# Redesigning a minibinder for a Coleophoma EthD domain-containing protein

Target, an EthD domain-containing protein from Coleophoma: MGVQMVVTIWRKDGMSREEFIDYWTKIHAPKLMNSVPALKKYVTKYTQHPLKSVETTSSEEPDGVAVFTADSKEDLDMVFQSKEFFEHVAPDNENYVKEMKTIILSDDEMVTVYERDPK

Starting minibinder: SYVLVIRIRARGERIAEIRIRIDTENGKGTVSFATARSKERLKEKSPEVYEKVKKLEEAGSKEEVYKAMAEMAEALAELDLEIEQTLRSEEEED

Structure prediction before any mutation:
């Protein structure tokens, strides 16, 4: 049983896609991991998903998705409503983000439509 | 400048929408409510949360804005209120 916080990110105007990915993965993510002690306590998995659009350069399409897995919404709140997050991490968004949106997915409301035999 | 939009919900129903503009050049913040009803509902529902929002208007730096936001978020979590956030950069004319 668990939840996933899914963050969709559009890169800052004037930033190339490569510059965005480099900043996001090499600067922002380490800052989050090092500045928010609650993260390693309450988040069980953090992945970044650079998005590619082969046939478009539209700025309306998102550039990345971050996924944070936790046992509960309350565990996510311990991280993303923390003092350390707002003091040290949230201000860094101005360096690489044009827009970001967050949704929460819950395993309790998940409907599995198909799954191949697990290894 | 950045605009952070915070929507506060109780059981899916929006009870307030707060807009926070952070001036990255001057490090200040401006807080507004989407409607007068939104402001009244928040003040009636939770005076403590409302006072923390008012403190955002008094912040002298963006660091103080983010600290006030952390206090507001903690208060909302204690009240079992849902927070939906969006963040946008905004071009300004000089």
């Amino acid at each position: 049983m668990g939840v996933q916080m899914v963050v969709t990110i559009w890169r800052k105007d004037g930033m190339s896609r490569e510059e965005f990915i480099d900043y996001w993965t090499k600067i922002h993510a380490p800052k989050l991991m090092n500045s928010v002690p609650a993260l390693k306590k309450y988040v069980t998995k953090y992945t970044q998903h650079p998005l590619k659009s082969v046939e478009t350069t539209s700025s309306e399409e998102p550039d990345g998705v971050a996924v944070f897995t936790a046992d509960s919404k309350e565990d996510l709140d311990m991280v993303f409503q923390s003092k350390e997050f707002f003091e040290h991490v949230a201000p860094d968004n101005e360096n690489y983000v044009k827009e970001m949106k967050t949704i929460i997915l819950s395993d309790d409301e998940m409907v599995t439509v198909y799954e191949r035999d697990p290894k | 400048s950045y605009v952070l939009v915070i929507r506060i919900r109780a059981r899916g129903e929006r009870i307030a929408e707060i807009r926070i503009r952070i001036d990255t050049e001057n490090g200040k913040g401006t807080v507004s409510f989407a409607t007068a009803r939104s402001k009244e509902r928040l003040k009636e529902k939770s005076p403590e949360v409302y006072e923390k929002v008012k403190k955002l208007e008094e912040a002298g730096s963006k660091e103080e804005v983010y600290k006030a936001m952390a206090e507001m978020a903690e208060a909302l979590a204690e009240l079992d209120l849902e927070i939906e956030q969006t963040l946008r950069s905004e071009e300004e004319e000089d």

All structures and binding effects here are model predictions, so experiments might show something different.

## Variant 1

What does Y66T do in the binder's third helix?

Prediction: The variant is a poorer predicted binder. The binder's Tyr66 rests against Ala90 and Pro91 in a target helix, but with threonine the model finds no reliable bound arrangement. A short, branched side chain probably cannot cover this nonpolar patch.

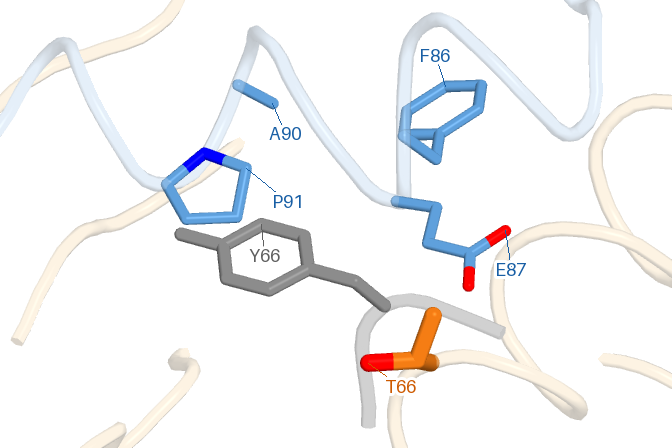
Y66T near target Phe86, Glu87, Ala90 and Pro91, with the old side chain gray, the new one orange and target residues blue. Each close-up shows one of several predicted models, with close polar atoms joined by dashes; the text goes by what most predictions agree on, which may be fewer bonds.

## Variant 2

How does Y66F, which keeps the ring and removes the hydroxyl, compare?

Prediction: It comes out behind in the prediction, and its placement on the target is uncertain. The hydroxyl may matter, although the starting contacts with target Ala90 and Pro91 do not show why.

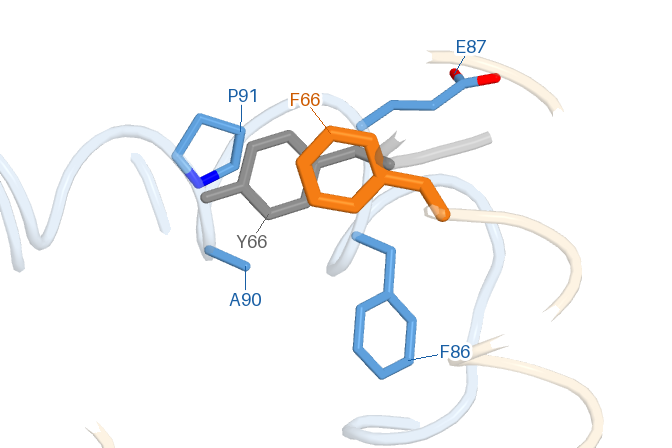
Y66F with target Phe86, Glu87, Ala90 and Pro91.

## Variant 3

What happens with Y66Q, a flexible polar side chain at the same position?

Prediction: Binding is predicted to be weaker, again without a dependable model of the complex. Glutamine can form hydrogen bonds but lacks the broad ring that presumably suits target Ala90 and Pro91. The starting design remains the parent sequence.

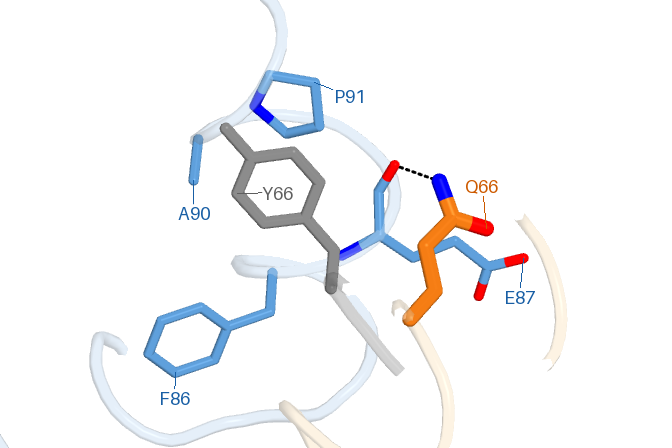
Y66Q beside target Phe86, Glu87, Ala90 and Pro91.

## Variant 4

What follows from E84I + T86D + L87A in the binder's fourth strand?

Prediction: This variant is predicted to bind far more tightly and becomes the parent sequence.

Binder Glu84 has no lasting contact, whereas Ile84 lies against target Thr102. Binder Thr86 only grazes the target, whereas Asp86 meets Lys101 and hydrogen-bonds to the backbone of Thr102. Binder Ala87 gives up leucine's contact with target Asn93 but keeps its packing and backbone pairing with Met100.

Elsewhere, the backbone of binder Gln85 bonds to target Thr102, and binder Glu82 forms a salt bridge with target Lys73. Binder Tyr2 loses its hydrogen bonds, and binder Thr24 leaves target Glu94. A closer fit between the two strands may explain the gain, but no single mutation can be credited.

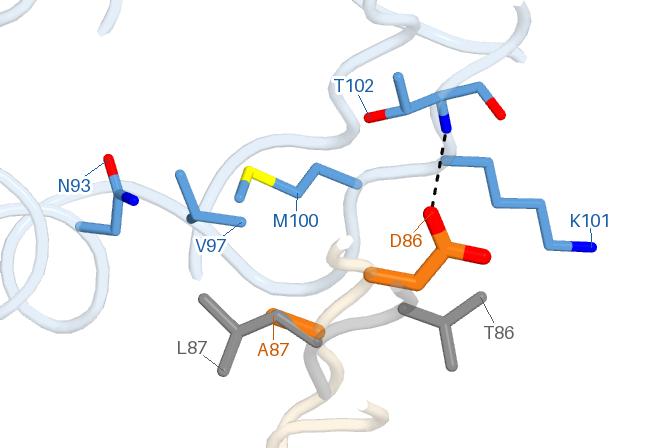
L87A and T86D with target Asn93, Val97, Met100, Lys101 and Thr102.

## Variant 5

How does the new parent sequence respond to Y2M + Y66F, in its first strand and third helix?

Prediction: The pair comes out behind in the prediction. Binder Met2 touches target Glu94 as tyrosine does, and binder Phe66 adds target Phe86 to its contacts with Ala90 and Pro91. These contacts do not explain the decline, though it agrees with the earlier result for Y66F alone.

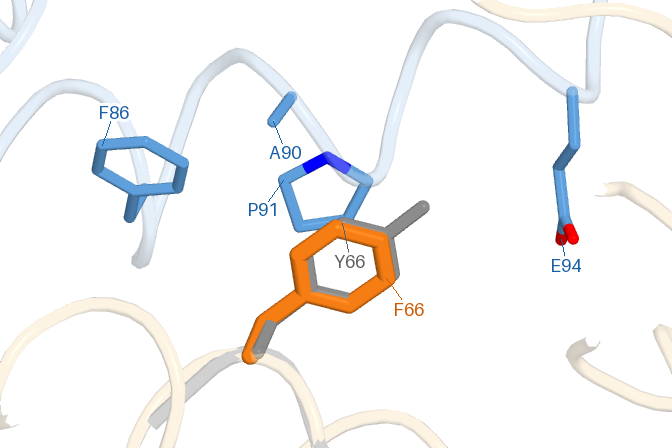
Y66F among target Phe86, Ala90, Pro91 and Glu94.

## Variant 6

What is the effect of A70G, which removes a methyl group from the third helix?

Prediction: The variant is a better predicted binder, and A70G joins the parent sequence. Binder Ala70 presses on target Lys83 and Glu87, while glycine makes only glancing contact with Lys83 and Phe86. Binder Lys67 now reaches target Glu87, and binder Glu74 reaches target Lys83. Glycine usually destabilizes a helix, but here it may let these oppositely charged neighbors settle together.

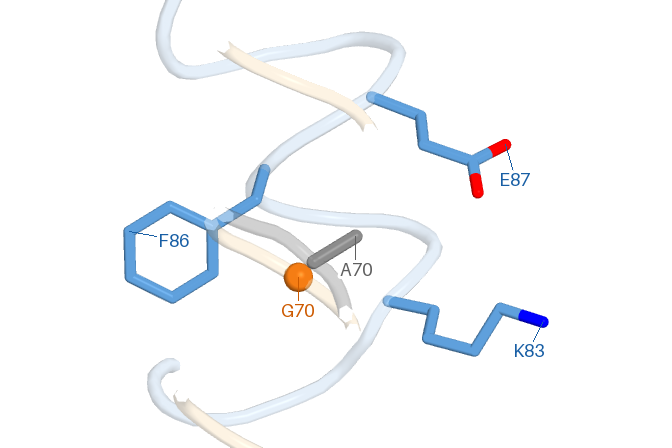
A70G facing target Lys83, Phe86 and Glu87.

## Variant 7

What does Q85M, a polar-to-nonpolar swap in the fourth strand, change?

Prediction: Predicted binding is about the same, so the parent sequence stays. Binder Gln85 contacts target Phe86, and methionine contacts target Phe85 instead. Both keep the backbone hydrogen bond to target Thr102. Methionine suits aromatic neighbors, but it seems merely to trade one for another.

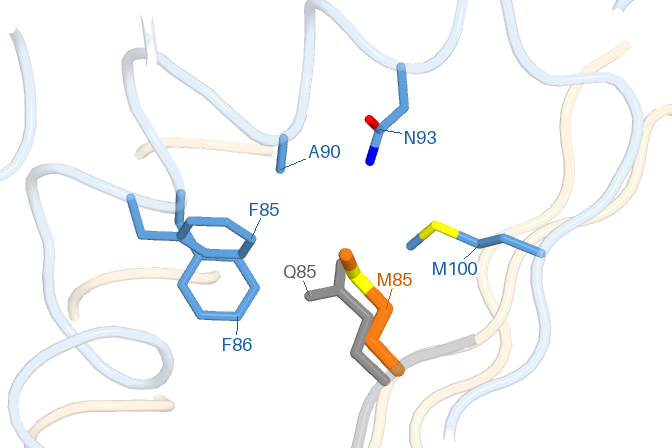
Q85M with target Phe85, Phe86, Ala90, Asn93 and Met100.

## Variant 8

How does A77N fare farther along the third helix?

Prediction: It is predicted to bind more weakly. Binder Ala77 touches target Gln81, and asparagine also reaches target Asp77. However, the backbone of binder Ala73 loses its hydrogen bond to Gln81. The new amide gains no hydrogen bond in return, which may account for the cost.

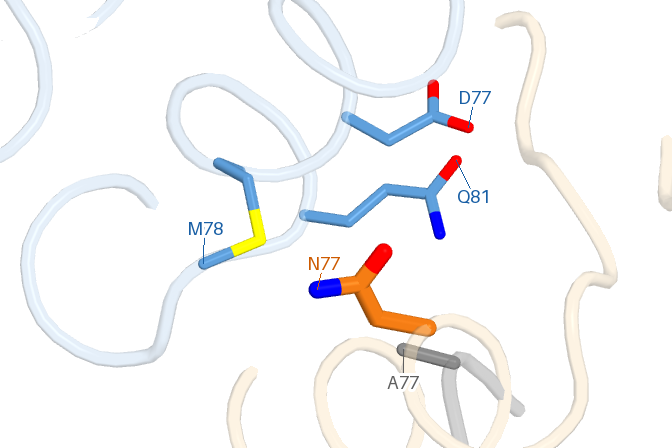
A77N near target Asp77, Met78 and Gln81.

## Variant 9

What happens when A73L puts a larger nonpolar side chain in the third helix?

Prediction: The variant falls far behind in the prediction. Like alanine, binder Leu73 contacts target Gln81 and Phe86 and keeps its backbone bond to Gln81. The fourth strand gains hydrogen bonds, but binder Leu81 loses its backbone bond to target Gln81, and binder Glu82 loses its salt bridge with target Lys73. The added bulk probably disturbs a close fit.

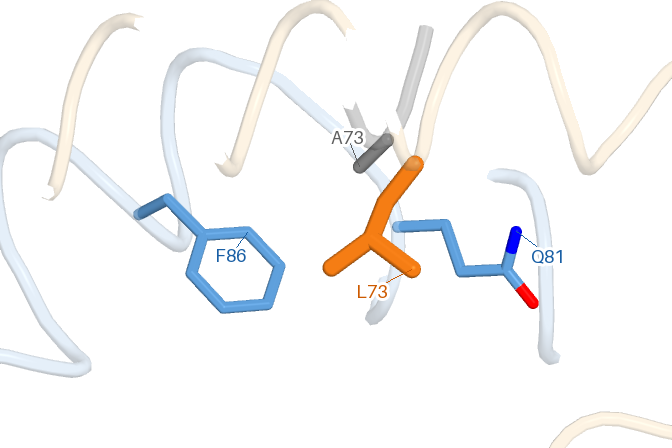
A73L against target Gln81 and Phe86.

## Variant 10

What comes of E82S + Q85M, both in the fourth strand?

Prediction: Tighter binding is predicted, and both mutations enter the parent sequence.

Binder Glu82 forms a salt bridge with target Lys73 but also sits near the like-charged target Asp77. Serine gives up both interactions and hardly touches the target. Binder Met85 now contacts both target Phe85 and Phe86, and the backbone of binder Ile83 gains a bond to target Lys73.

Since Q85M alone makes no difference to the same parent sequence, the gain appears to need E82S, by itself or together with methionine. A small, neutral side chain may let the strand settle more comfortably.

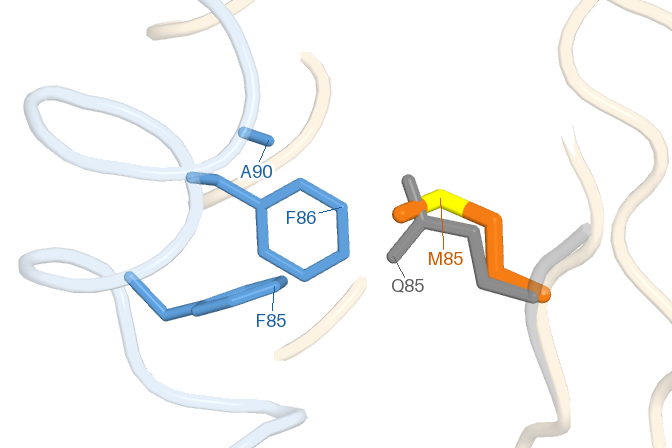
Q85M beside target Phe85, Phe86 and Ala90.

## Variant 11

What is the result of A73R + L76K + E91Q, two mutations in the third helix and one in a loop?

Prediction: This is a far poorer predicted binder, with no trustworthy bound structure. In the parent sequence, Ala73 fits against target Gln81 and Phe86, Leu76 skims Gln81, and Glu91 has no stable contact. Crowding by Arg73 would be consistent with A73L, but the three effects cannot be separated.

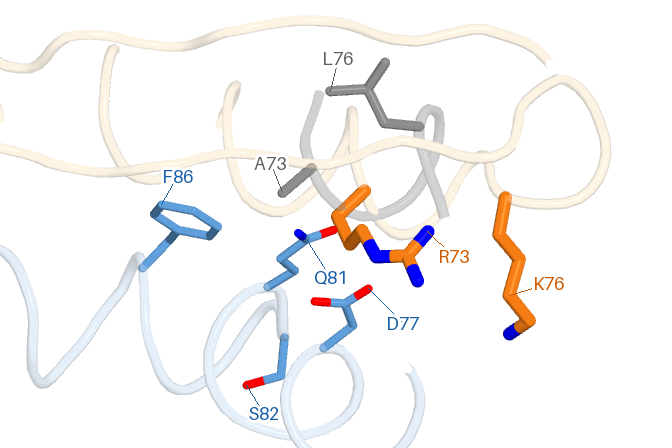
A73R and L76K with target Asp77, Gln81, Ser82 and Phe86.

## Variant 12

How does Y66W + I83H + D86Q, spanning the third helix and fourth strand, turn out?

Prediction: Far weaker binding is predicted, and the model cannot place the binder with confidence. The mutations replace the binder's tyrosine on target Ala90 and Pro91, its isoleucine on Gln81 and Phe86, and its aspartate at Lys101 and Thr102. A larger ring, a more polar contact or the lost negative charge could each contribute.

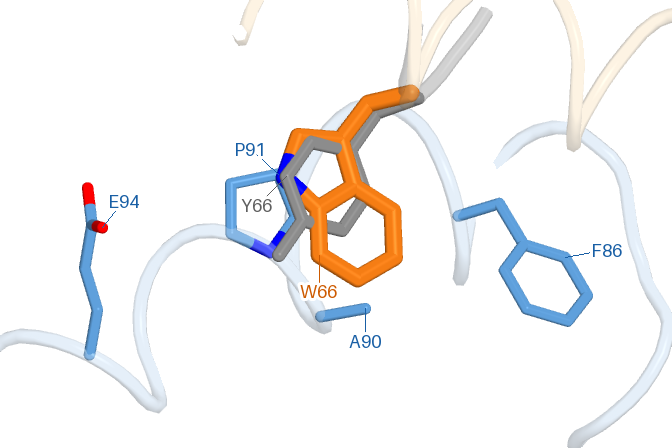
Y66W near target Phe86, Ala90, Pro91 and Glu94.

## Variant 13

What does G29V + A77N + I83M do across the third strand, third helix and fourth strand?

Prediction: It comes out level in the prediction and is not kept. Binder position 29 has no regular target contact with either residue. Binder Met83 preserves isoleucine's packing on target Gln81 and Phe86, as might be expected of another nonpolar side chain. Binder Asn77 hydrogen-bonds to target Asp77 and Gln81, perhaps offsetting hydrogen bonds lost by binder Tyr2 and Ala73.

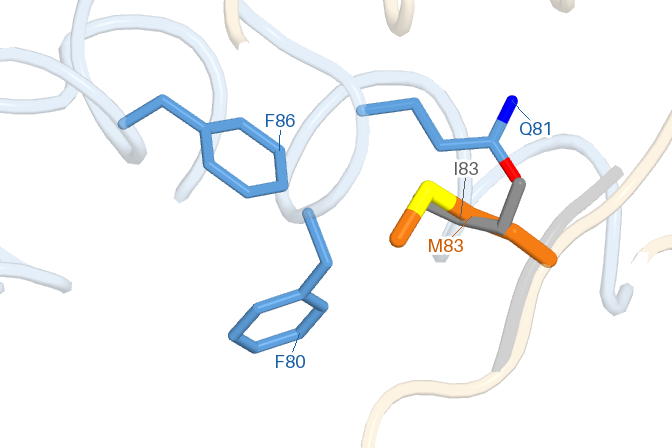
I83M with target Phe80, Gln81 and Phe86.

## Variant 14

Where does Y2F + L76M + I83V, a set of conservative mutations, leave the design?

Prediction: Predicted binding is essentially unchanged, and the parent sequence stands. Binder Phe2 cannot make tyrosine's hydrogen bond to the target Val97 backbone, but it lies against Asn93, Glu94 and Val97. Binder Met76, like leucine, only brushes target Gln81. The shorter binder Val83 keeps Gln81 but loses target Phe86 and the backbone bond to Lys73. Gains and losses may cancel.

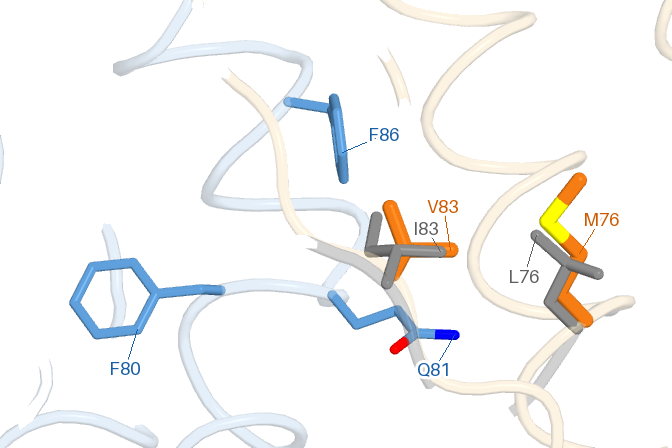
I83V and L76M near target Phe80, Gln81 and Phe86.

## Variant 15

What does A77N alone do now that the parent sequence carries Ser82 and Met85?

Prediction: The variant is neither a better nor a poorer predicted binder, and it is set aside. Binder Ala73 again loses its backbone bond to target Gln81. This time, however, asparagine hydrogen-bonds to Gln81 and the target Asp77 backbone, where Ala77 has almost no contact. That compensation may explain the difference from variant 8.

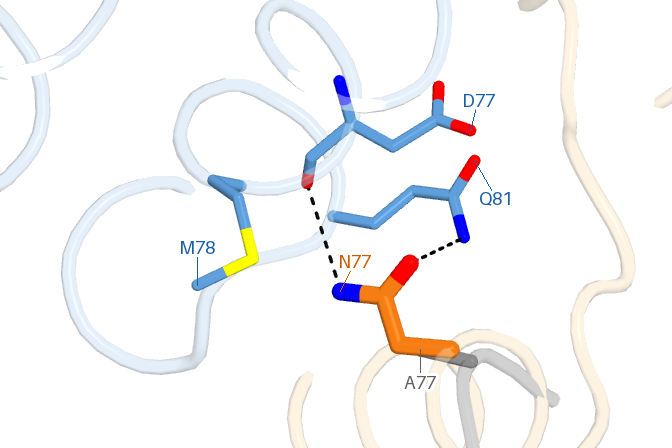
A77N beside target Asp77, Met78 and Gln81.

## Variant 16

How does L76E, which adds a negative charge to the third helix, affect the design?

Prediction: It is predicted to bind far more weakly. Leucine and glutamate both scarcely touch target Gln81, and binder Glu74 even gains a salt bridge with target Lys83, so the contacts offer no explanation. Binder position 76 may need a nonpolar residue to support the binder's own fold. That would fit the variants containing L76M and L76K.

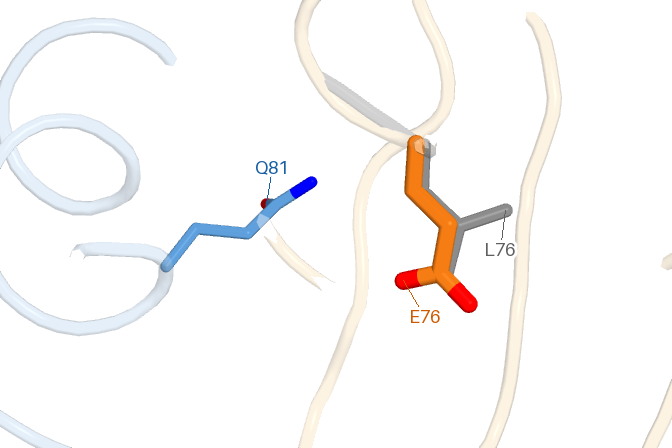
L76E near target Gln81.

## Variant 17

What happens when A77N + S89E pairs the helix mutation with an acidic residue in the fourth strand?

Prediction: The variant ties with the parent sequence in the prediction and is not adopted. Binder Glu89 keeps serine's backbone pairing with target Lys98, packs against that residue and adds a salt bridge to target Lys12. Binder Asn77 again bonds to target Asp77 and Gln81. As A77N alone is also neutral, the salt bridge seems to add little, possibly because water competes for the charges.

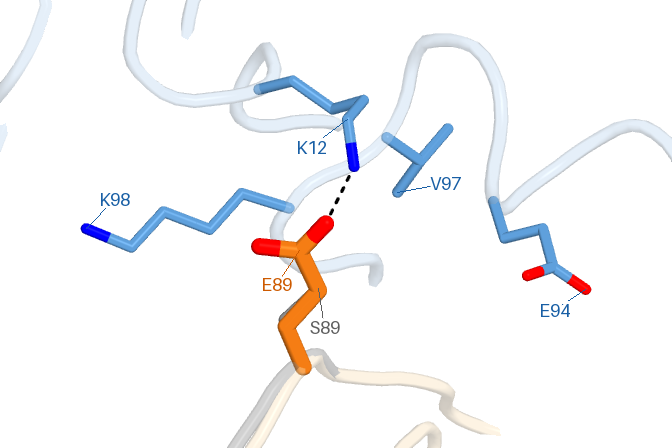
S89E with target Lys12, Glu94, Val97 and Lys98.

## Variant 18

What does Y2L do in the first strand?

Prediction: Predicted binding holds steady, and Tyr2 is retained. The binder's tyrosine rests on target Glu94 and hydrogen-bonds to the Val97 backbone, while leucine makes only a faint contact with Glu94. These interactions therefore look dispensable.

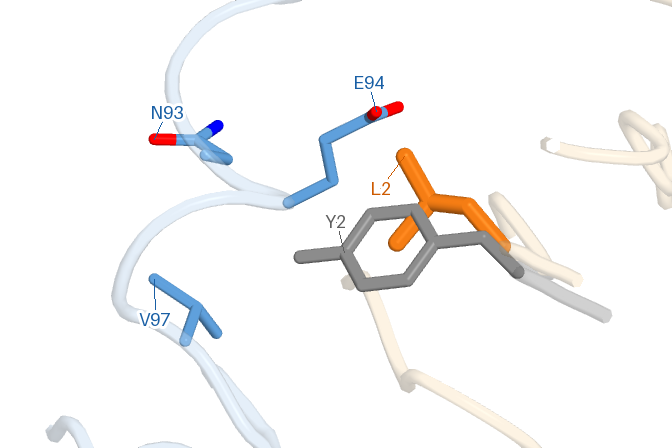
Y2L near target Asn93, Glu94 and Val97.

## Variant 19

What is the effect of K67L, which removes a positive charge from the third helix?

Prediction: It finishes even in the prediction, leaving the parent sequence in place. Binder Leu67 lies against target Glu87 just as lysine does, suggesting that the charge is not essential. Binder Tyr66 gains a hydrogen bond to target Glu94 and binder Glu74 a salt bridge to target Lys83, while binder Tyr2 loses its bond to Val97.

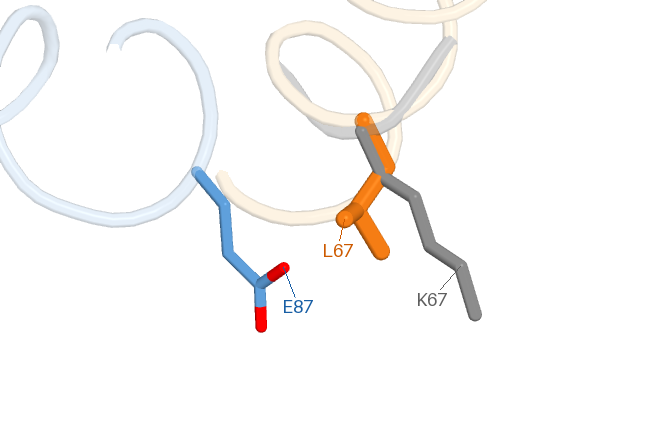
K67L beside target Glu87.

## The final design

The best design is variant 10, which carries A70G + E82S + E84I + Q85M + T86D + L87A. It is predicted to bind far more tightly than the starting design, with a confidently modelled interface.

Final sequence: SYVLVIRIRARGERIAEIRIRIDTENGKGTVSFATARSKERLKEKSPEVYEKVKKLEEAGSKEEVYKAMGEMAEALAELDLSIIMDARSEEEED

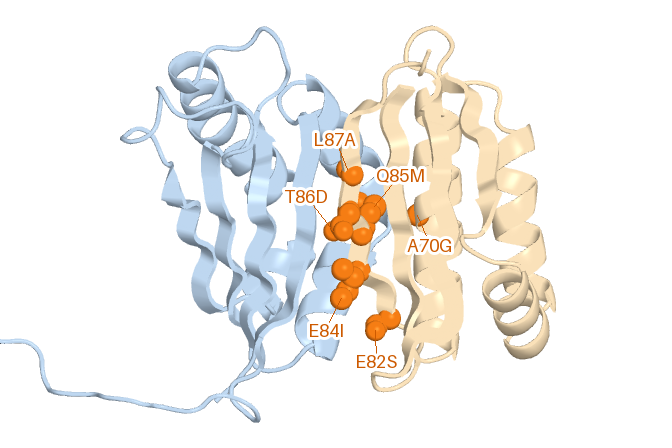
The whole final complex, with the target pale blue, the binder pale orange and side chains that differ from the start as orange spheres.

## What this target wants from a binder

The predictions favor a strand that pairs with the target's Lys98 to Thr102 segment, with backbone hydrogen bonds from binder positions 85, 87 and 89. The favored side chains, introduced together, are nonpolar Ile84 on target Thr102 and Ile104, acidic Asp86 by Lys101, and small Ala87 on Met100. Small, neutral Ser82 is favored in combination with Met85, which covers target Phe85 and Phe86.

Against the target's helical surface, the predictions favor binder Tyr66 on Ala90 and Pro91, nonpolar Met69 and Ile83 on Phe86, and very small residues at binder positions 70 and 73. Binder positions 2, 67 and 89 look more tolerant, and added contacts there bring no clear predicted gain.

The changes to avoid in the binder are replacing Tyr66, even with phenylalanine, adding bulk at position 73, and putting a charge at position 76, despite its slight contact with the target.